# Reading a nanobody interface with an acyl carrier protein

The starting design is a 118-residue nanobody that sits against an acidic stretch of loops and helices on an acyl carrier protein from *Streptomyces violaceorubidus*. Nothing here rests on measurement: every structure and every effect on binding is predicted.

Target sequence: MSSSAIEKSGPDLSADELTLWLRERIAAHLAMSPDAIDVDEPLTTYGLDSIYALTVVAEIEDHLGLSLEPTVMWDRPTVSGLLEAIAAERPLAA

Starting design: QVQLVESGGGLVQPGGSLRLSCVASGFTISGYAMNWFRQAPGKEREFVAGVDSKDGNTYYADSVKGRFTVSRDDAKNTVYLQMNSLKPEDTGVYYCKRPKTTYYPGLWGQGTQVTVSS

A model of the two together, with the target as the first chain:
């Protein structure tokens, strides 16, 4: 039976909860609404620079207690691409 | 059929103005953020402006801030982009977009050409 879908803080988020959290963190860096950011659009088209990209990676690592390859942000990262990188480090709950 | 159709592009002199329209059909834009992107030949597309669904907050690329205004009229199912003080650098195809989110697929319009040339 599935557990609660909402996590206050910690590593055990559902795919939907992680997507929402990530969209909110990226939106905060861009000073935009989360809904305005297309999950498949390269974040550089919205003006995310390399310094902010490293900050986003660090927030993901701290929030989820995992390590991401620094290269995950080298080539036109997307919200979807970050979600895939996270899933490669550990499976997410459905 | 779900689609976005842009209009209002054309040829304009530097310093001129254009107003683009994006009419949605097959869905209502209420509840969706709506964005404008542009793409010049040989360049990657870039975000221009957007308007969210809830409070009507607007967002602009630095290159257009102060010159462009995005708005929505949900009763007409239409998003607008008012472009003032146009520069040659604003030349490109302008696309309306409904962003892909967790709950909804994304949708691109067909584009409308804007050419700023003296």
């Amino acid at each position: 039976m599935s557990s609660s879908a909402i996590e206050k803080s910690g590593p055990d988020l559902s795919a939907d909860e992680l997507t929402l959290w990530l969209r909110e963190r990226i939106a905060a860096h861009l000073a935009m609404s989360p809904d305005a950011i297309d999950v498949d659009e390269p974040l550089t088209t919205y003006g995310l620079d390399s310094i902010y990209a490293l900050t986003v990676v660090a927030e993901i690592e701290d929030h989820l207690g995992l390590s991401l390859e620094p290269t995950v942000m080298w080539d036109r990262p997307t919200v979807s691409g970050l979600l895939e990188a996270i899933a490669a480090e550990r499976p997410l709950a459905a | 059929q779900v689609q976005l159709v842009e209009s209002g592009g054309g040829l304009v002199q530097p310093g001129g103005s254009l107003r683009l329209s994006c009419v949605a059909s097959g869905f209502t834009i209420s509840g969706y953020a709506m964005n404008w992107f542009r793409q010049a030949p040989g360049k990657e597309r870039e975000f221009v402006a957007g308007v969210d669904s809830k409070d009507g907050n607007t967002y602009y690329a630095d290159s257009v801030k102060g010159r462009f205004t995005v708005s929505r009229d949900d009763a007409k199912n239409t998003v607008y982009l008012q472009m003032n003080s146009l520069k040659p650098e604003d030349t490109g195809v302008y696309y309306c977009k409904r962003p892909k989110t967790t709950y909804y697929p994304g949708l691109w319009g067909q584009g409308t050409q804007v050419t700023v040339s003296s």

Residues are numbered sequentially along each chain, not by an antibody scheme. In the binder's CDR1, Ala33 rests against target Asp35 and Ala36, and Asn35 hydrogen bonds to the Ala36 backbone. Tyr59 in CDR2 covers target Ala31, Met32 and Ser33. In CDR3, Pro99 lies against target Ala36 and Asp38, while Lys97 and Lys100 form salt bridges with target Asp38 and Asp40, respectively. The framework takes part too: Phe37 and Phe47 meet target Tyr46, and Arg45 pairs with target Glu41.

Each variant is made from, and compared with, the best design so far, called the template.

## 1. N35L and K100Y

What happens when the binder takes on N35L and K100Y together? It is predicted to bind far more weakly, and cannot be placed reliably on the target. Leucine cannot make asparagine's hydrogen bond to target Ala36, and tyrosine cannot form a salt bridge with target Asp40. Either loss could be responsible.

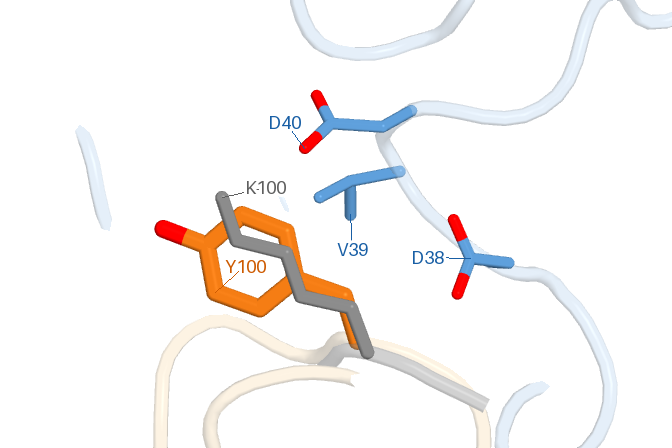
K100Y is shown with the old side chain in gray, the new one in orange, and target Asp38, Val39 and Asp40 in blue. In every panel, a dashed line is a polar contact in that particular model; the text counts only contacts that most of the models share.

## 2. A33K and K100Y

Does K100Y fare differently alongside A33K? Predicted binding is again far weaker, with no dependable pose. A lysine near target Asp35 offers an opposite charge, but it may be too long for alanine's place. The shared K100Y is also a suspect, though neither variant isolates it.

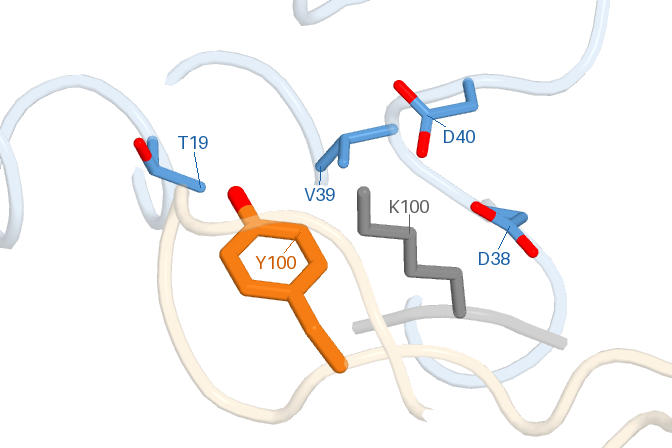
K100Y appears with target Thr19, Asp38, Val39 and Asp40.

## 3. Y59N and T101N

How do two asparagines, Y59N and T101N, affect the design? The variant is predicted to bind more weakly, and its placement is uncertain. Binder Thr101 only grazes the target, so the likelier cause is removing the tyrosine ring from target Ala31, Met32 and Ser33.

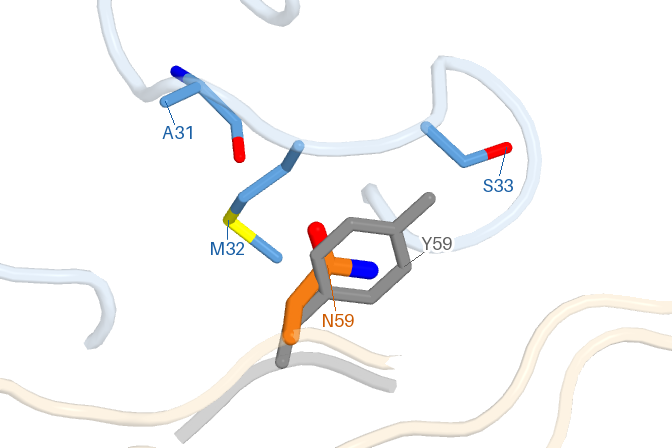
Y59N is drawn beside target Ala31, Met32 and Ser33.

## 4. A33G and T101I

What about A33G with T101I? Weaker binding is predicted, and no clear arrangement emerges. Glycine removes the methyl group that touches target Asp35 and Ala36, while isoleucine adds nonpolar bulk near target Arg23 and Asp35. The two effects cannot be separated here.

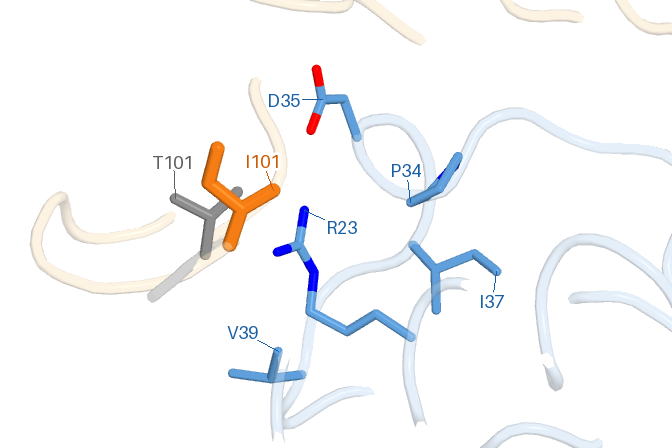
T101I is shown among target Arg23, Pro34, Asp35, Ile37 and Val39.

## 5. Y59E

What does Y59E do alone? The binder is predicted to hold far more weakly, without a trustworthy pose. Glutamate replaces the ring lying on target Met32 and brings negative charge to an already acidic surface. Lost packing and repulsion are both plausible costs.

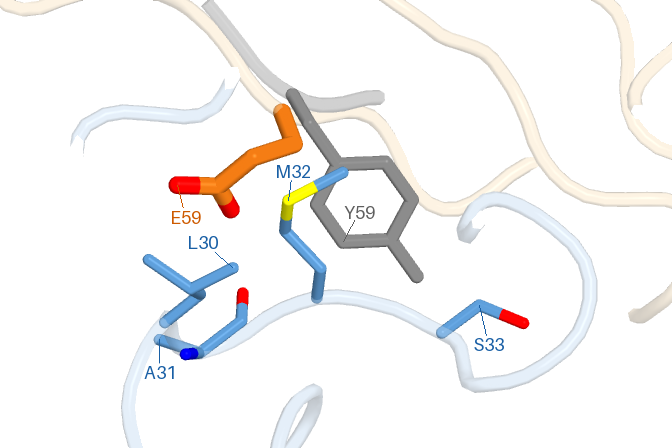
Y59E appears beside target Leu30, Ala31, Met32 and Ser33.

## 6. A33V and P99M

How does the interface respond to the larger nonpolar side chains of A33V and P99M? Computed binding is far weaker, and the pose is unresolved. Both original residues touch target Ala36, so enlarging them together may crowd that spot, although one substitution could account for everything.

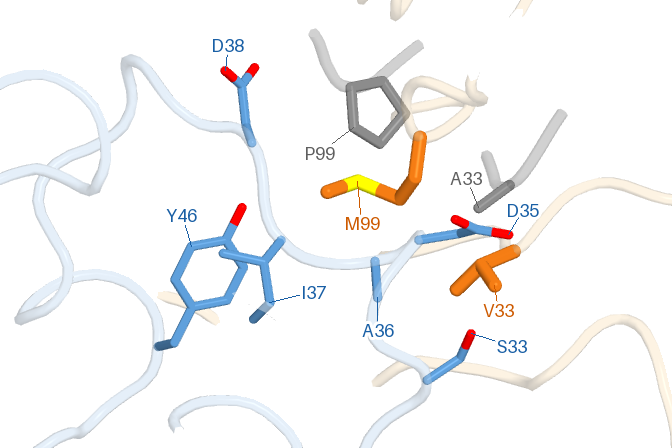
P99M and A33V are shown with target residues including Asp35, Ala36, Ile37 and Asp38.

## 7. Y104N

Does Y104N, farther along CDR3, make a difference? This variant is predicted to bind about as tightly as the template, and is not carried forward. Neither tyrosine nor asparagine keeps a lasting contact with the target here, which fits the unchanged outcome.

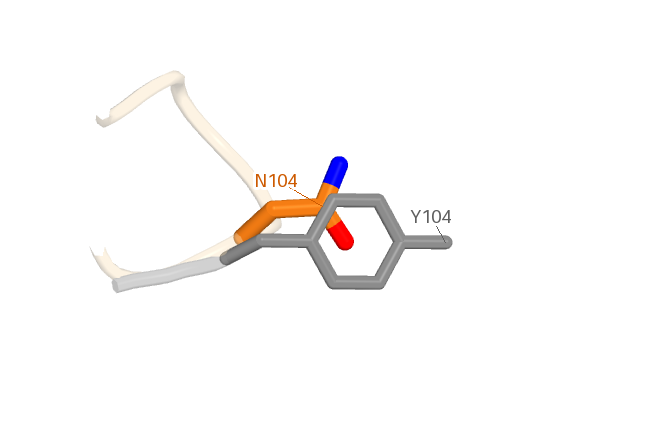
Y104N is shown with no target residue near enough to draw.

## 8. P99R and T102L

What follows from combining P99R with T102L? The pair is predicted to bind far more weakly, leaving its position in doubt. Binder Thr102 only brushes target Thr19 and Arg23, so suspicion falls mainly on position 99. Arginine could complement target Asp38 in charge, yet may not fit where the compact proline sits.

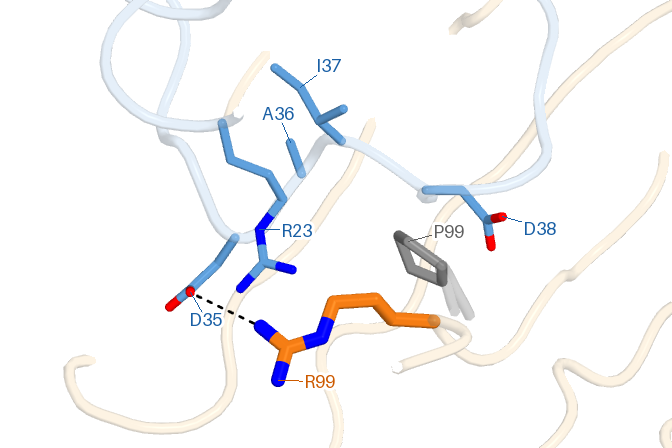
P99R is drawn with target Arg23, Asp35, Ala36, Ile37 and Asp38.

## 9. N35Y and P99Y

And if N35Y and P99Y introduce two aromatic rings? Binding is expected to be far weaker, and no reliable complex is modelled. Binder Asn35 and Pro99 both meet target Ala36, where two tyrosines probably demand too much room. The asparagine's hydrogen bond is also given up.

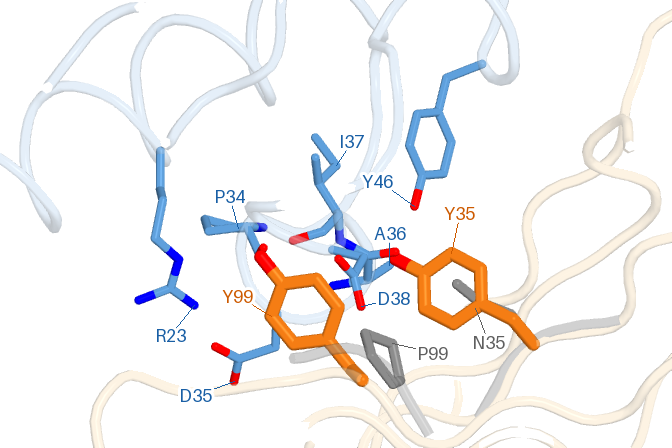
P99Y and N35Y are laid onto the earlier design's pose, near target Asp35, Ala36, Asp38 and Tyr46.

## 10. P99Y

How does P99Y behave by itself? It too is predicted to bind far more weakly, with no settled pose. This substitution is enough to cause a large loss even with binder Asn35 intact. A bulky ring seems ill suited to the space against target Ala36 and Asp38.

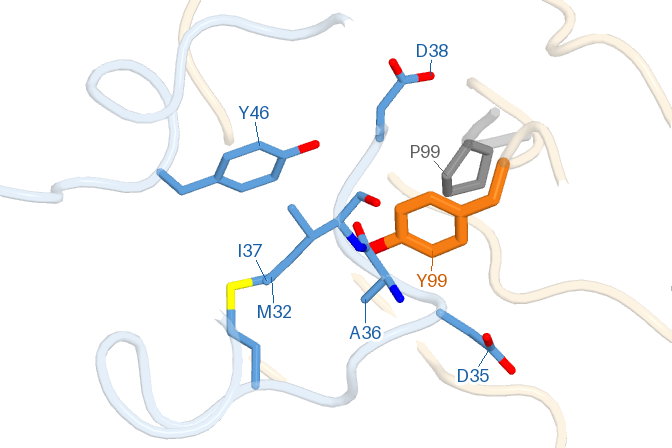
P99Y is laid onto the earlier design's pose, near target Ala36, Ile37, Asp38 and Tyr46.

## 11. A33S and Y103N

What comes of A33S paired with Y103N? The variant is predicted to bind more tightly and becomes the template, carrying both substitutions forward. Binder Ser33 keeps alanine's contacts with target Asp35 and Ala36, and binder Lys97 now also packs against target Asp38. Position 103 has no persistent contact before or after. A small polar side chain may suit the neighboring aspartate, but the contacts do not reveal which substitution helps.

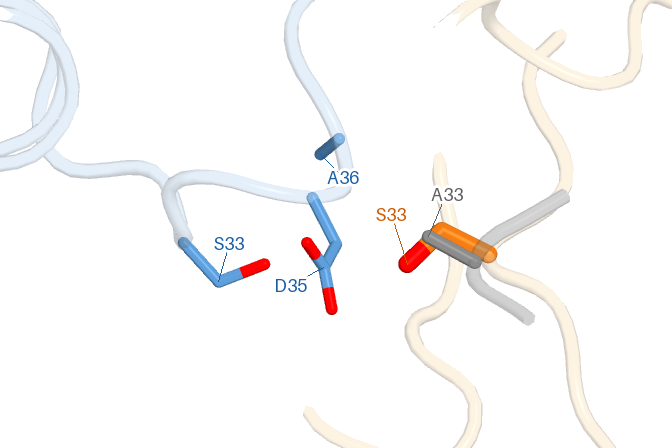
The binder's A33S is shown with target Ser33, Asp35 and Ala36.

## 12. N35Q

What does one extra methylene group do in N35Q? The prediction is for weaker binding. Glutamine retains the hydrogen bond to target Ala36 and adds one to target Tyr46, while binder Asp52 gains one to target Ser33. However, binder Phe47 loses its packing on target Met32 and its backbone hydrogen bond with target Thr45, and binder Tyr59 stops packing against target Ser33. The longer side chain may shift the interface at a cost that the new bonds do not repay.

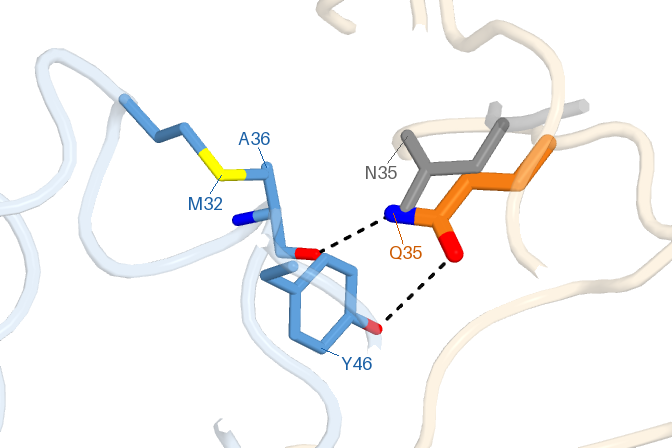
N35Q appears with target Met32, Ala36 and Tyr46.

## 13. Y59K and P99R

How does this acidic site receive the positive charges of Y59K and P99R? The design is predicted to bind far more weakly and has no convincing placement. Both substitutions replace packing residues, one on target Met32 and one on target Ala36. Opposite charge apparently cannot make up for local fit.

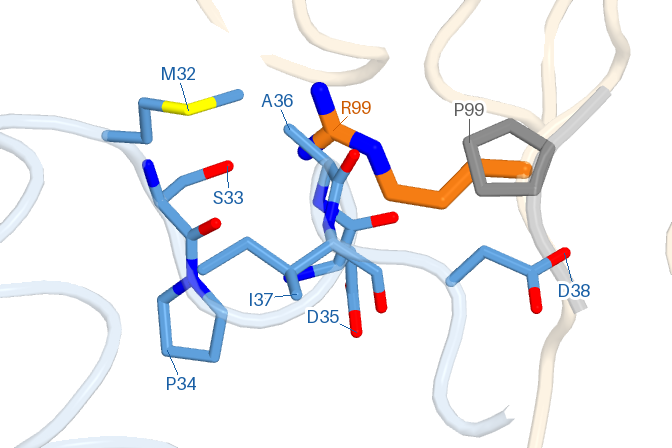
P99R is laid onto the earlier design's pose, beside the target stretch from Met32 to Asp38.

## 14. K97Y

What is the effect of K97Y? Modelled binding becomes far weaker, and the pose uncertain. In the template, Lys97 forms salt bridges with target Asp38 and Glu41. A neutral, bulky tyrosine cannot reproduce them, which probably explains the loss.

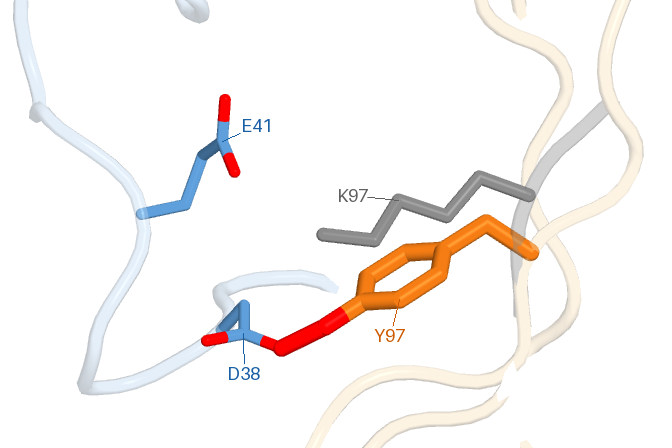
K97Y is shown with target Asp38 and Glu41.

## 15. S33G

What if S33G trims the binder's serine to glycine? Far weaker binding is predicted, with no well-defined complex. Glycine leaves no side chain to rest on target Asp35 and Ala36, and it may also loosen CDR1. This position seems to want a small side chain in preference to none.

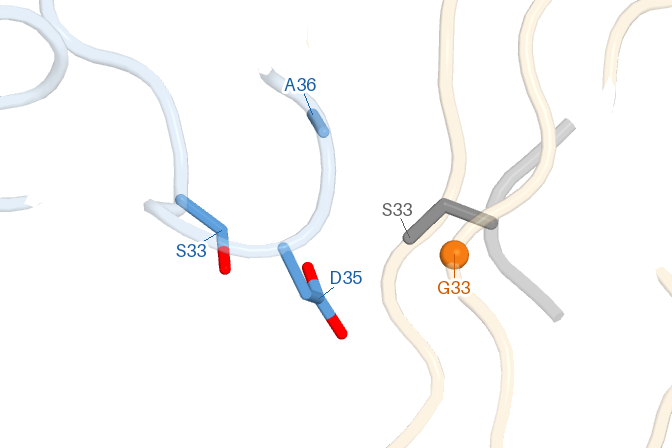
The binder's S33G is drawn with target Ser33, Asp35 and Ala36.

## 16. Y59F

What does removing a hydroxyl through Y59F change? This variant is predicted to bind more tightly, and takes over as the template. Phenylalanine gives up the hydrogen bond to the target Ser33 backbone and the contact with target Ala31, but stays on Met32 and Ser33 and reaches Ala36. Binder Asp52 gains a hydrogen bond to target Ser33. Together with the earlier variants at position 59, this suggests that the ring is the valuable part of tyrosine.

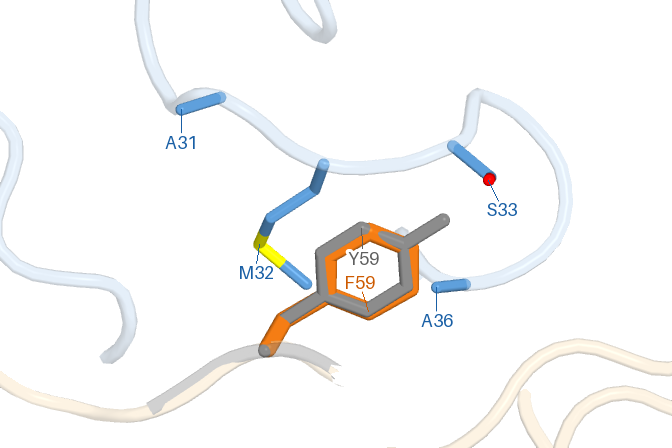
Y59F appears with target Ala31, Met32, Ser33 and Ala36.

## 17. T101E

How does the design fare with T101E? It is predicted to bind more weakly. Threonine only skims target Arg23, Asp35 and Val39. Glutamate might have paired with the arginine, but is modelled close to the like-charged Asp35. That repulsion probably outweighs a new hydrogen bond from binder Ser33 to the same aspartate.

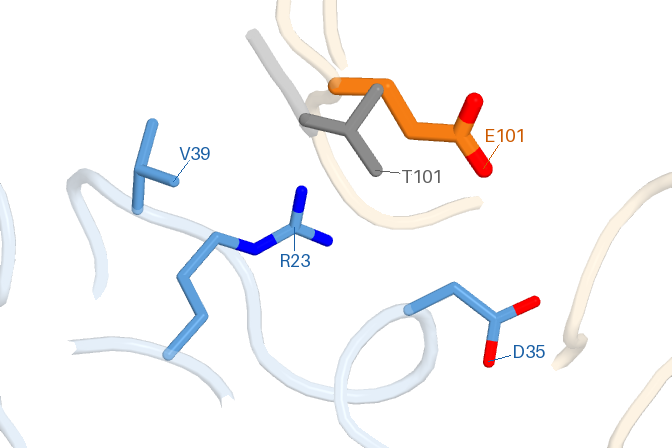
T101E is shown among target Arg23, Asp35 and Val39.

## 18. N35V and F59V

What do two valines, N35V and F59V, bring? Predicted binding weakens greatly, and the binder cannot be positioned with confidence. Valine lacks the amide that bonds to target Ala36 and is probably too short to replace the ring on target Met32. Either change could dominate.

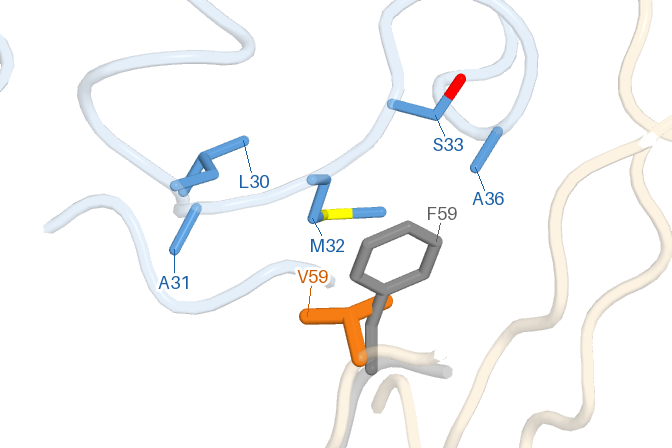
F59V is drawn with target Leu30, Ala31, Met32, Ser33 and Ala36.

## 19. P99I and K100R

What happens when P99I and K100R change neighboring CDR3 residues? Tighter binding is predicted, and both enter the template. Isoleucine keeps proline's contacts with target Ala36 and Asp38 and adds Ile37. Arginine preserves the salt bridge to target Asp40 and the backbone-mediated hydrogen bonds with Asp38 and Val39, though it no longer packs against Asp40.

Elsewhere, binder Ser33 trades packing on target Ala36 for a hydrogen bond to the target Asp35 backbone. Binder Asn35 gains a hydrogen bond to target Tyr46, and binder Phe37 reaches target Thr45. Isoleucine may fill a space that longer side chains overrun, but neither substitution is tested alone.

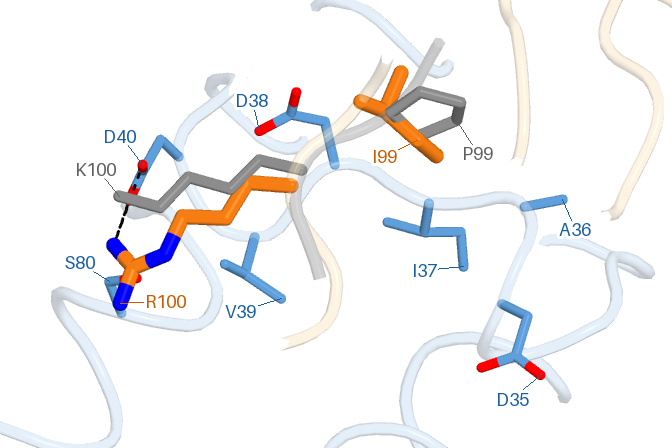
K100R and P99I are shown with target Asp35 through Asp40 and Ser80.

## The resulting design

The best design overall carries A33S, Y59F, P99I, K100R and Y103N. It is predicted to bind far more tightly than the starting design, with moderate confidence in the modelled interface.

Final design: QVQLVESGGGLVQPGGSLRLSCVASGFTISGYSMNWFRQAPGKEREFVAGVDSKDGNTFYADSVKGRFTVSRDDAKNTVYLQMNSLKPEDTGVYYCKRIRTTNYPGLWGQGTQVTVSS

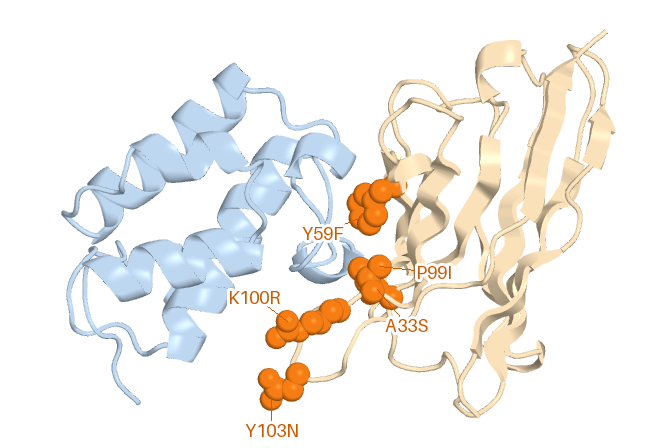
The whole final complex is shown with the target in pale blue, the binder in pale orange, and the side chains that differ from the start as orange spheres.

## What this target wants from a binder

The predictions favor positive charge where it meets an acidic partner directly: binder Lys97 with target Asp38 and Glu41, and arginine or lysine at binder position 100 with target Asp40. The framework, never varied here, adds salt bridges from Arg45 to target Glu41 and from Glu44 to target Arg76, along with aromatic packing by Phe37, Phe47 and Trp108.

Around target Met32 to Ile37, the predictions favor close fit. The binder does best with a small serine at 33, asparagine at 35 to reach the target backbone, an aromatic ring at 59, preferably phenylalanine, and a compact nonpolar residue such as isoleucine at 99. The gains involving Ser33, Ile99 and Arg100 in the binder come from paired substitutions, so their individual shares remain uncertain.

On the binder, the predictions argue against glycine at 33, a longer amide at 35, loss of the ring at 59, tyrosine at 97 or 99, and negative charge at 101. Paired variants also cast doubt on larger residues at 33, nonpolar or aromatic ones at 35, long ones at 99, and tyrosine at 100. Even on this acidic surface, they favor positive charge only where the side chain also fits.